Designing a Nanobody Against Steroid Delta-Isomerase

A tyrosine on a helix of bacterial steroid delta-isomerase stands out in our target site, offering both an aromatic ring and a hydrogen-bonding hydroxyl. Around it lie leucines, methionines, lysines and a loop carrying an arginine. Our binder is a nanobody, numbered sequentially along its chain rather than by an antibody scheme. Every structure and binding effect here is computed, not measured.

Target sequence: MTTPALDAWHDLVRRRDASALDDMLADDCVFHSPIVHTPQRGKALSKLYLTGAILLLGGEDFHYVREIVGERDAMLEFRAVVDGIEVNGVDIVRWNDAGKIVDFKVMVRPLKAIHLLHAKMAAQLEKMKALA

Starting nanobody: QVQLQESGGGLVQAGGSLRLSCVASGRSFSDLTMVWFRQAPGKERKFVAAIVWSLTSYAESVKGRFTISRDNAKNTVHLQMNSLKPEDTAVYYCHSQRIFGPDEYWGKGTQVTVSS

Computed backbone of the complex, before any changes:
Amino acid sequence: MTTPALDAWHDLVRRRDASALDDMLADDCVFHSPIVHTPQRGKALSKLYLTGAILLLGGEDFHYVREIVGERDAMLEFRAVVDGIEVNGVDIVRWNDAGKIVDFKVMVRPLKAIHLLHAKMAAQLEKMKALA
Amino acid sequence: QVQLQESGGGLVQAGGSLRLSCVASGRSFSDLTMVWFRQAPGKERKFVAAIVWSLTSYAESVKGRFTISRDNAKNTVHLQMNSLKPEDTAVYYCHSQRIFGPDEYWGKGTQVTVSS
């Protein structure tokens, strides 16, 4: 089973083109980082975090390995290699009746991947702040 | 530690305008996200508008009518609300969190009442 929201997400990931996020995220979308406890509320902050994630994880080694798709939710397990460290995680996505993503949660293993992503996301957000 | 104080609420007739302000105390205001939420009686708290650095987003129900802006020199975020409708009646809450970090803060809210 596929949906327009999930199809659009896969197209975005394949193209590594974060510019499509603005049309895909609901205005009240919430992003849940694998590292920062507090949810990132609203499209602006969710888009910022997801753009950073695409830039960090979107190399040739990124791919989905298992997908569980429900009516309004999907769990998309991924693998990637970042700086020689294997990252294994899951994107947990929910969309609304209009097909807009309203909730996006990322969970990651192992611990060393979490530490690497923490440092790289902090640096990436500083780069993006300088361009904003 | 950040404290948030809203102001500018009140009673206004439909079609009118109000400007809400939220003053944040503390350092590094520019690294805070600033978000307005609203809660109508008996309803869940709902997102209205957000500003992250210079990036803005709006709930569909307020696009074109509300504008969020920030003044980093005064540690203040504003919500300009034009063309107000009775359904905009709610307590409006200022919310903030560090862009990268666990801290989040809520104001105590300001009442906006739009009469027909």

Each variant is made from, and compared with, the best design so far, which we call the working design.

1. We begin with I to P at position 99, in the binder's CDR3. The backbone of I99 hydrogen-bonds to that tyrosine, target Y49. How does binding shift, if at all? Result: Predicted binding shifts sharply downward, and the starting design stays. The variant has no reliable pose. Proline lacks an amide hydrogen and restricts the backbone, so it may distort the loop beside Y49.

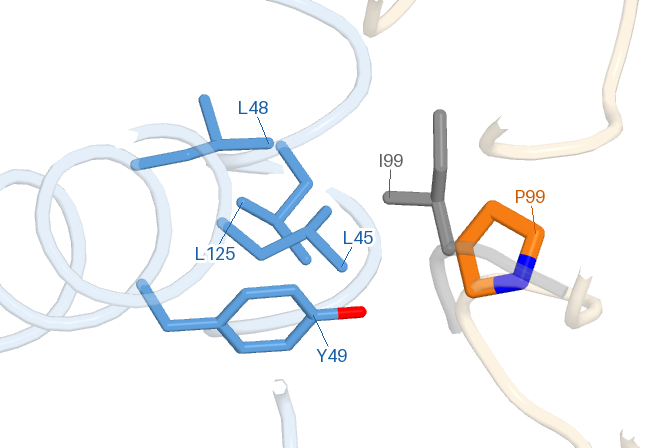
I to P at position 99 near target L45, L48, Y49 and L125, with the old side chain gray, the new one orange and target residues blue. Here and below, any dashes link polar atoms that lie close in one sampled model; the text follows the consensus of the predictions, so the two can differ.

2. D31, in the binder's CDR1, forms a salt bridge with target K129. With D to V at position 31, how would the binder fare? Result: Likely worse than the working design, so we keep D31. Its placement becomes uncertain. A branched, hydrophobic side chain may be a poor neighbour for the lysine's charged tip.

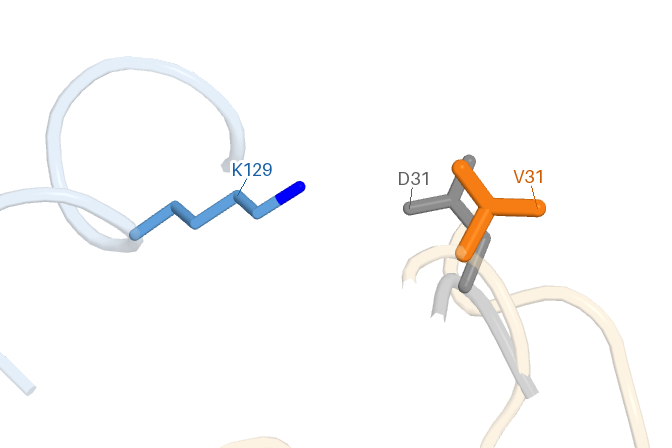
D to V at position 31, with target K129.

3. Now take Y to I at position 58, F to V at position 100 and D to N at position 103. Binder F100 packs against target V36, Y49, H118, M121, A122 and L125, while Y58 grazes target D27 and D103 grazes T38. Would you expect these substitutions to destabilise the complex? Result: Yes, it is likely destabilised, and none is kept. No convincing pose emerges. Valine may be too short for F100's hydrophobic patch, though the other changes could contribute.

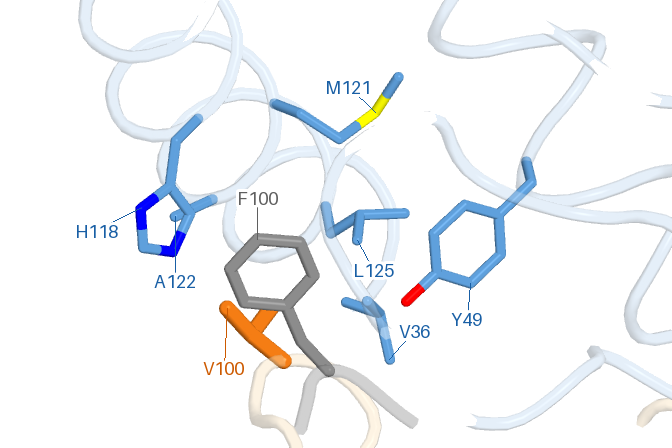
F to V at position 100, with target V36, Y49, H118, M121, A122 and L125.

4. CDR1 receives D to I at position 31, T to F at position 33 and V to L at position 35. The original residues respectively pair with target K129, rest on L45 and brush R41. Is the target held more firmly? Result: No, far less firmly in the prediction, and we discard the variant. It cannot be placed with confidence. Added bulk may crowd the helix carrying L45, but no substitution is isolated.

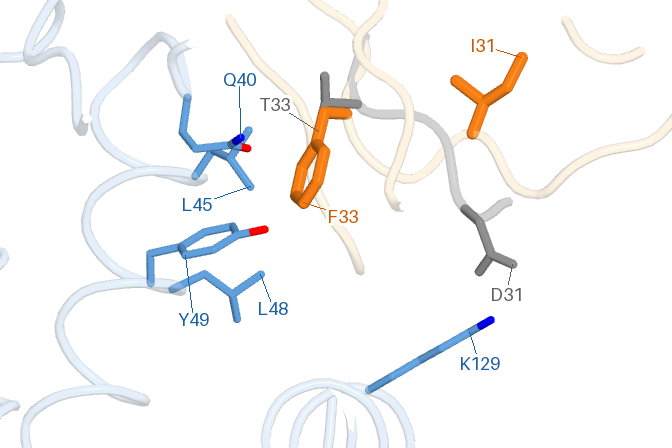
T to F at position 33 and D to I at position 31, overlaid on the earlier pose near target L45, Y49 and K129.

5. Consider W to D at position 53, Q to S at position 97 and I to T at position 99. In CDR2, W53 lies against target L48, M128, K129 and A132. In CDR3, Q97 hydrogen-bonds to target Q40 and the P39 backbone, and I99 to Y49. Does this make a weaker binder? Result: Yes, much weaker as modelled, so nothing carries forward. The pose is unresolved. Replacing a broad ring with a small charge on a largely nonpolar surface is one plausible cause.

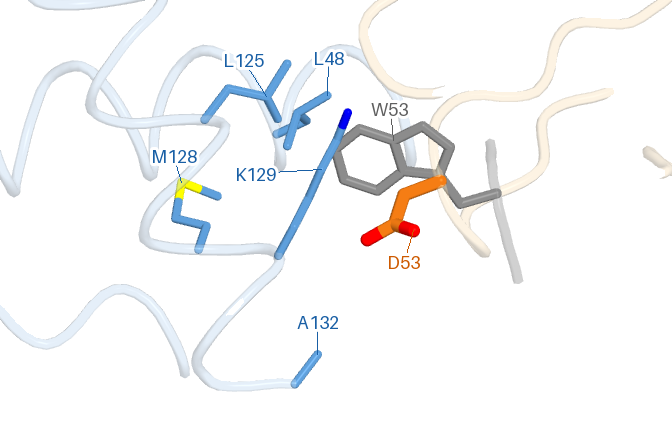
W to D at position 53, with target L48, L125, M128, K129 and A132.

6. Next come D to Y at position 31 and F to S at position 100, replacing the partner of target K129 and the ring on the hydrophobic patch. Is this variant a poorer binder? Result: No, it is predicted to be about equivalent, and the working design stays. It docks differently, with Y31 just reaching target L125 and S100 just reaching H37. These faint contacts do not explain the tie, and the changed pose says little about what the original one tolerates.

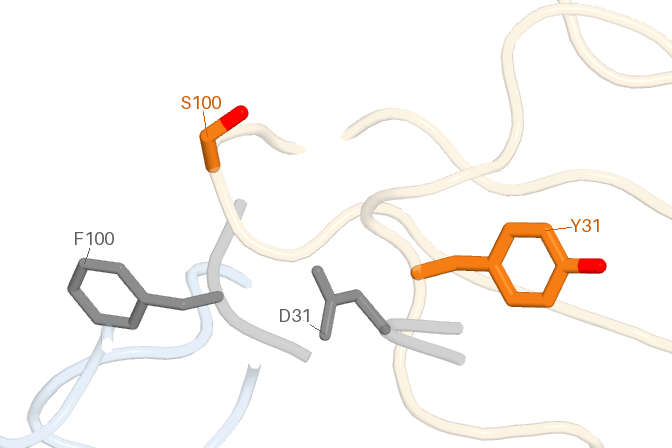
F to S at position 100 and D to Y at position 31, with the old binder overlaid on the new pose and no target residue near enough to draw.

7. Binder T33 rests on target L45. Which way, if any, does binding move with T to L at position 33 alone? Result: It moves downward in the prediction, and T33 stays. No dependable pose is found. Leucine against leucine sounds compatible, but this spot may suit threonine's compact shape better.

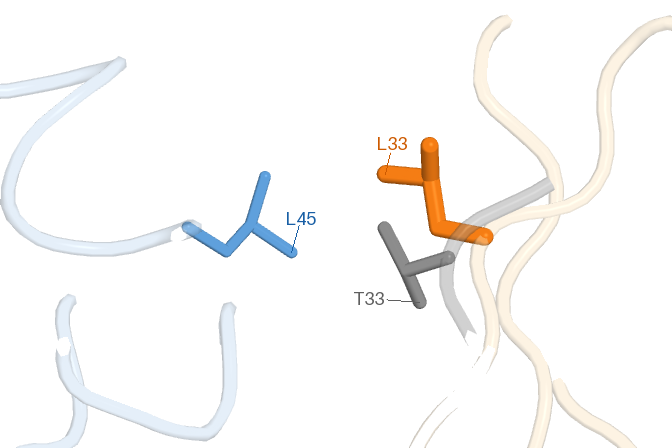
T to L at position 33, overlaid on the earlier pose beside target L45.

8. Binder Q97 hydrogen-bonds to the target loop at P39 and Q40. Were the binder to carry Q to R at position 97, how would it compare? Result: Likely far worse, so we drop it. The binding arrangement is left in doubt. A long, positive side chain may be hard to accommodate against a loop that already carries R41.

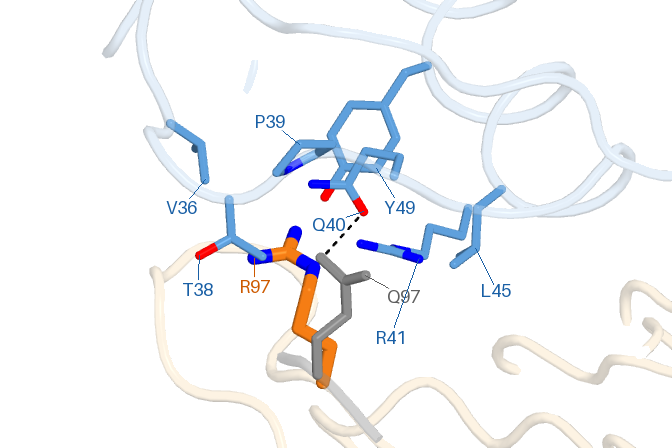
Q to R at position 97, with target T38, P39, Q40, R41 and Y49.

9. This variant combines T to S at position 33, S to Y at position 54 and P to R at position 102. Binder T33 meets target L45, S54 skims A132, and the P102 backbone hydrogen-bonds to T38. Is the complex destabilised? Result: Yes, it likely is, and the working design stands. The variant finds no clear pose. Losing threonine's methyl group or proline's rigidity could matter, but we cannot separate them from the added tyrosine.

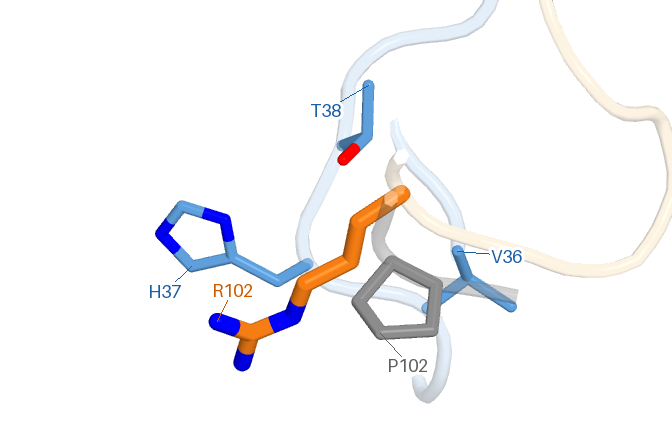
P to R at position 102, with target V36, H37 and T38.

10. Take S to T at position 57 with Q to E at position 97. In CDR2, S57 sits against target K43 and A44, while Q97 bonds to P39 and Q40. Does the binder grip more firmly? Result: No, its predicted grip is far looser, and neither is retained. The docking is uncertain. Glutamate cannot donate hydrogen bonds as glutamine does, and its charge may be costly to bury, although threonine may share the blame.

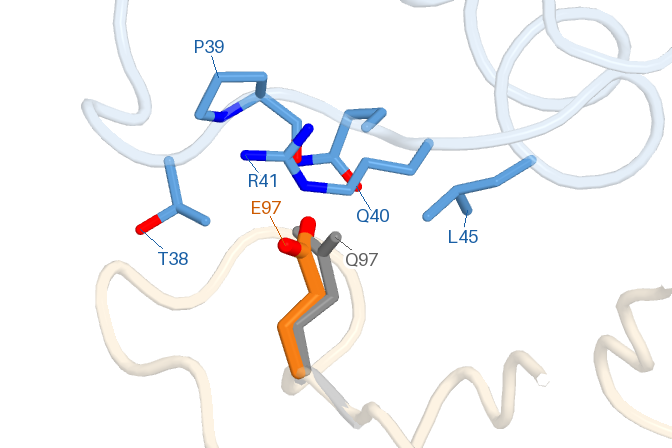
Q to E at position 97, overlaid on the earlier pose near target P39, Q40 and R41.

11. We stay with binder S57, against target K43 and A44, and make S to D at position 57 alone. Does binding weaken? Result: No, it is predicted to strengthen, and this becomes the working design. D57 keeps both contacts. Binder H95 and E104 now pack against target R41, while V52 leaves L45. The negative charge plausibly suits a helix bearing K43 and K47, despite the like charge of target D22 nearby.

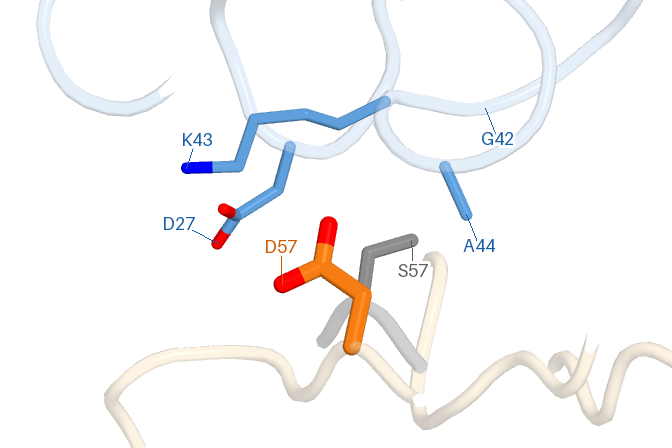
S to D at position 57, with target D27, G42, K43 and A44.

12. CDR3 now takes G to L at position 101, P to Q at position 102 and D to Q at position 103. G101 lightly touches target V36 and Y49, the P102 backbone bonds to T38, and D103 brushes T38. Is this a poorer binder? Result: Yes, far poorer by prediction, and we set it aside. The new residues only skim the target between I35 and T38. The T38 bond disappears, as does the packing of H95 and E104 on R41, and the backbone bond to Y49 passes from binder I99 to F100. Losing glycine and proline together may reshape the loop.

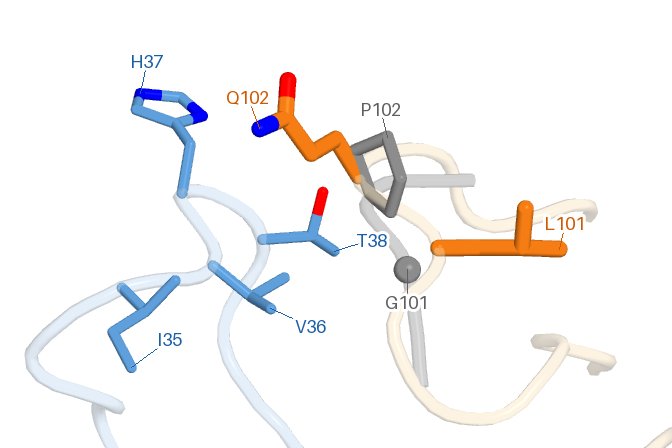
P to Q at position 102 and G to L at position 101, with target I35, V36, H37 and T38.

13. Binder A59, in CDR2, grazes target D27, and G101 grazes V36 and Y49. How does binding shift with A to S at position 59 and G to K at position 101? Result: Predicted binding hardly shifts, so the working design is unchanged. S59 packs against D27, and K101 brushes V36 and Q40. Binder D57 loses its packing on K43, and F100 takes over the Y49 bond from I99. Small gains and losses may cancel.

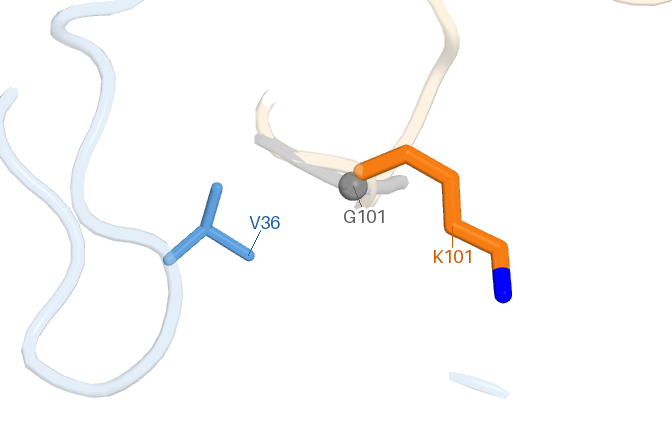
G to K at position 101, with target V36.

14. At the end of CDR3, E104 lies against target T38 and R41 and forms a salt bridge with the arginine. How would E to S at position 104 fare? Result: Likely worse, and we keep E104. Serine makes only slight contact with T38, and binder H95 also loses its packing on R41. Serine probably lacks both the reach and the charge to engage the arginine.

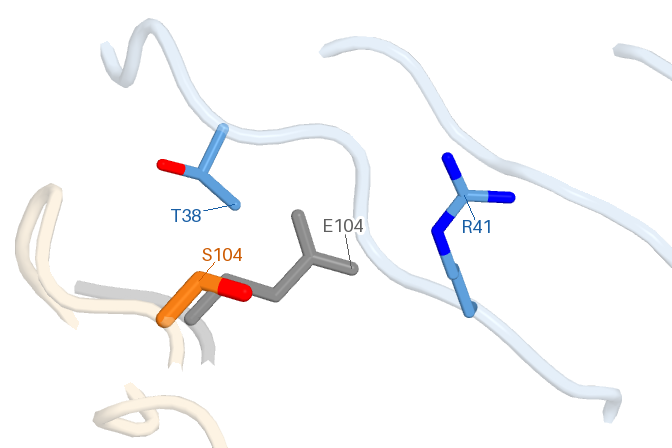
E to S at position 104, with target T38 and R41.

15. Now try S to Y at position 30, I to W at position 99 and G to I at position 101. Binder S30 brushes target K129, the I99 backbone bonds to Y49, and G101 skims V36 and Y49. Would you expect a less stable complex? Result: Yes, it is likely much less stable, and all are rejected. No trustworthy pose remains. The larger CDR3 side chains may crowd the space around Y49, though none is tested alone.

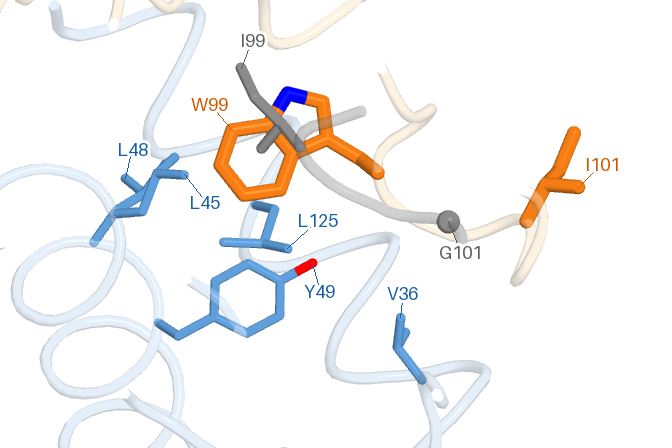
I to W at position 99 and G to I at position 101, with target V36, L45, L48, Y49 and L125.

16. We pair S to G at position 28 with F to L at position 100. Binder S28 has no lasting target contact, while F100 rests on target Y49, H118, M121, A122 and L125. Is the target bound more firmly? Result: Yes, more firmly as modelled, and both join the working design. L100 trades H118 for V36 and takes over the Y49 backbone bond from I99. In the framework, F37 gains packing on target R41, and F47 packs on G42 and bonds through the backbone to D28. Leucine may fit the patch more comfortably, though G28, still out of contact, could help through CDR1's shape.

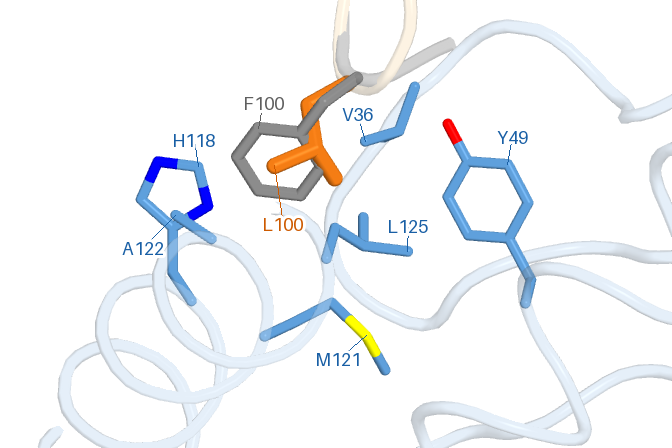
F to L at position 100, with target V36, Y49, H118, M121, A122 and L125.

17. Consider D to M at position 31, S to H at position 54 and D to Y at position 57. Binder D31 pairs with target K129 and S54 grazes A132. D57, near target D22, now packs on A44 and forms a salt bridge with K47. Is the binder weakened? Result: Yes, greatly in the prediction, so the working design holds. The variant's position cannot be pinned down. A bulky, neutral ring at 57 may suit the lysine-bearing helix poorly, but its effect is not isolated.

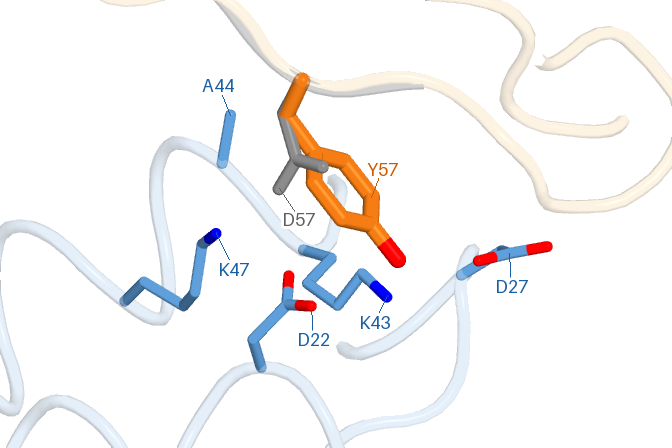
D to Y at position 57, overlaid on the earlier pose near target D22, K43, A44 and K47.

18. Take D to Q at position 31, Q to M at position 97 and R to Y at position 98. Binder D31 pairs with target K129, Q97 bonds to the P39 backbone, and R98 has no stable contact. Is this variant a poorer binder? Result: No, it is predicted to be far better, and it becomes the working design. M97 packs against T38 and Q40, while Q31 only brushes K129 and Y98 only brushes Y49. Binder V35 now packs on target L45, F47 packs on K43, and D57 gains a salt bridge to K43. Flexible, uncharged methionine may let the surfaces settle closer, but the credit belongs to the substitutions together.

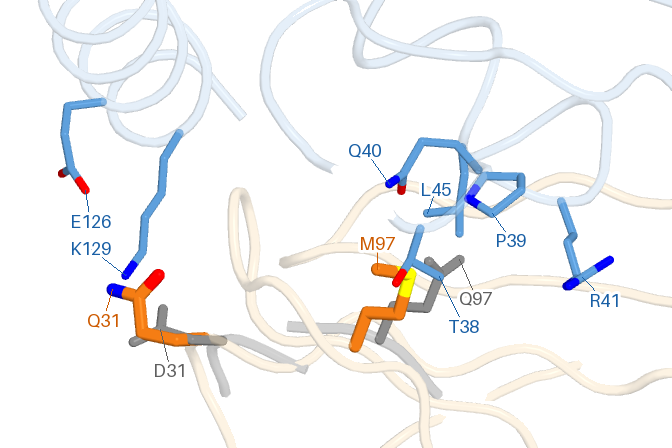
Q to M at position 97 and D to Q at position 31, with target T38, Q40, L45 and K129.

That last variant is the best overall, with a confidently modelled interface and predicted binding far better than the start. It carries G28, Q31, D57, M97, Y98 and L100.

Final nanobody: QVQLQESGGGLVQAGGSLRLSCVASGRGFSQLTMVWFRQAPGKERKFVAAIVWSLTDYAESVKGRFTISRDNAKNTVHLQMNSLKPEDTAVYYCHSMYILGPDEYWGKGTQVTVSS

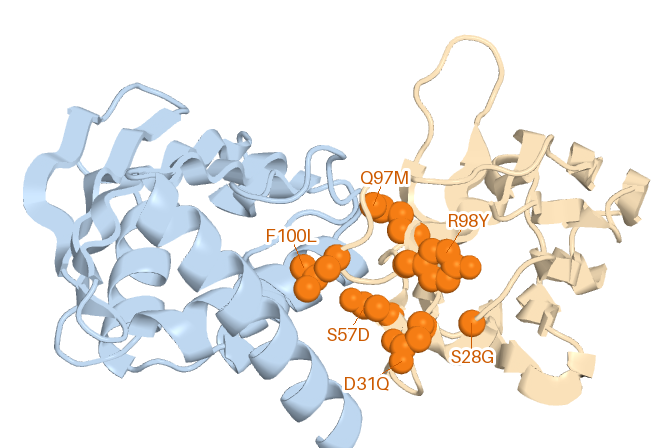
The final complex, with the target pale blue, the binder pale orange and side chains that differ from the start as orange spheres.

So what does this target want? The predictions favor hydrophobic cover for its helices: leucine at binder position 100 against target Y49, M121, A122 and L125, isoleucine at 99 beside L125, and tryptophan at 53 against L48 and M128. Compact T33 and V35 meet target L45. Along the target's loop, they favor an uncharged side chain at binder position 97, with methionine in the best design, and P102 bonding through its backbone to T38.

They also favor acids facing the target's positive charges, with binder D57 at K43 and K47 and binder E104 at R41, each supported by a single substitution. The salt bridge to target K129, by contrast, appears dispensable when binder position 31 is glutamine alongside M97 and Y98. The framework contributes too, with F37 and W106 on target R41, and K46, F47 and E60 along D27, D28 and K43.

The predictions argue against proline at binder position 99, arginine at 97, leucine at 33, valine at 31 and serine at 104. Less certainly, because these came in combinations, they discourage an acid at 53 or 97, a large ring at 33, 57 or 99, and replacing G101 and P102 together.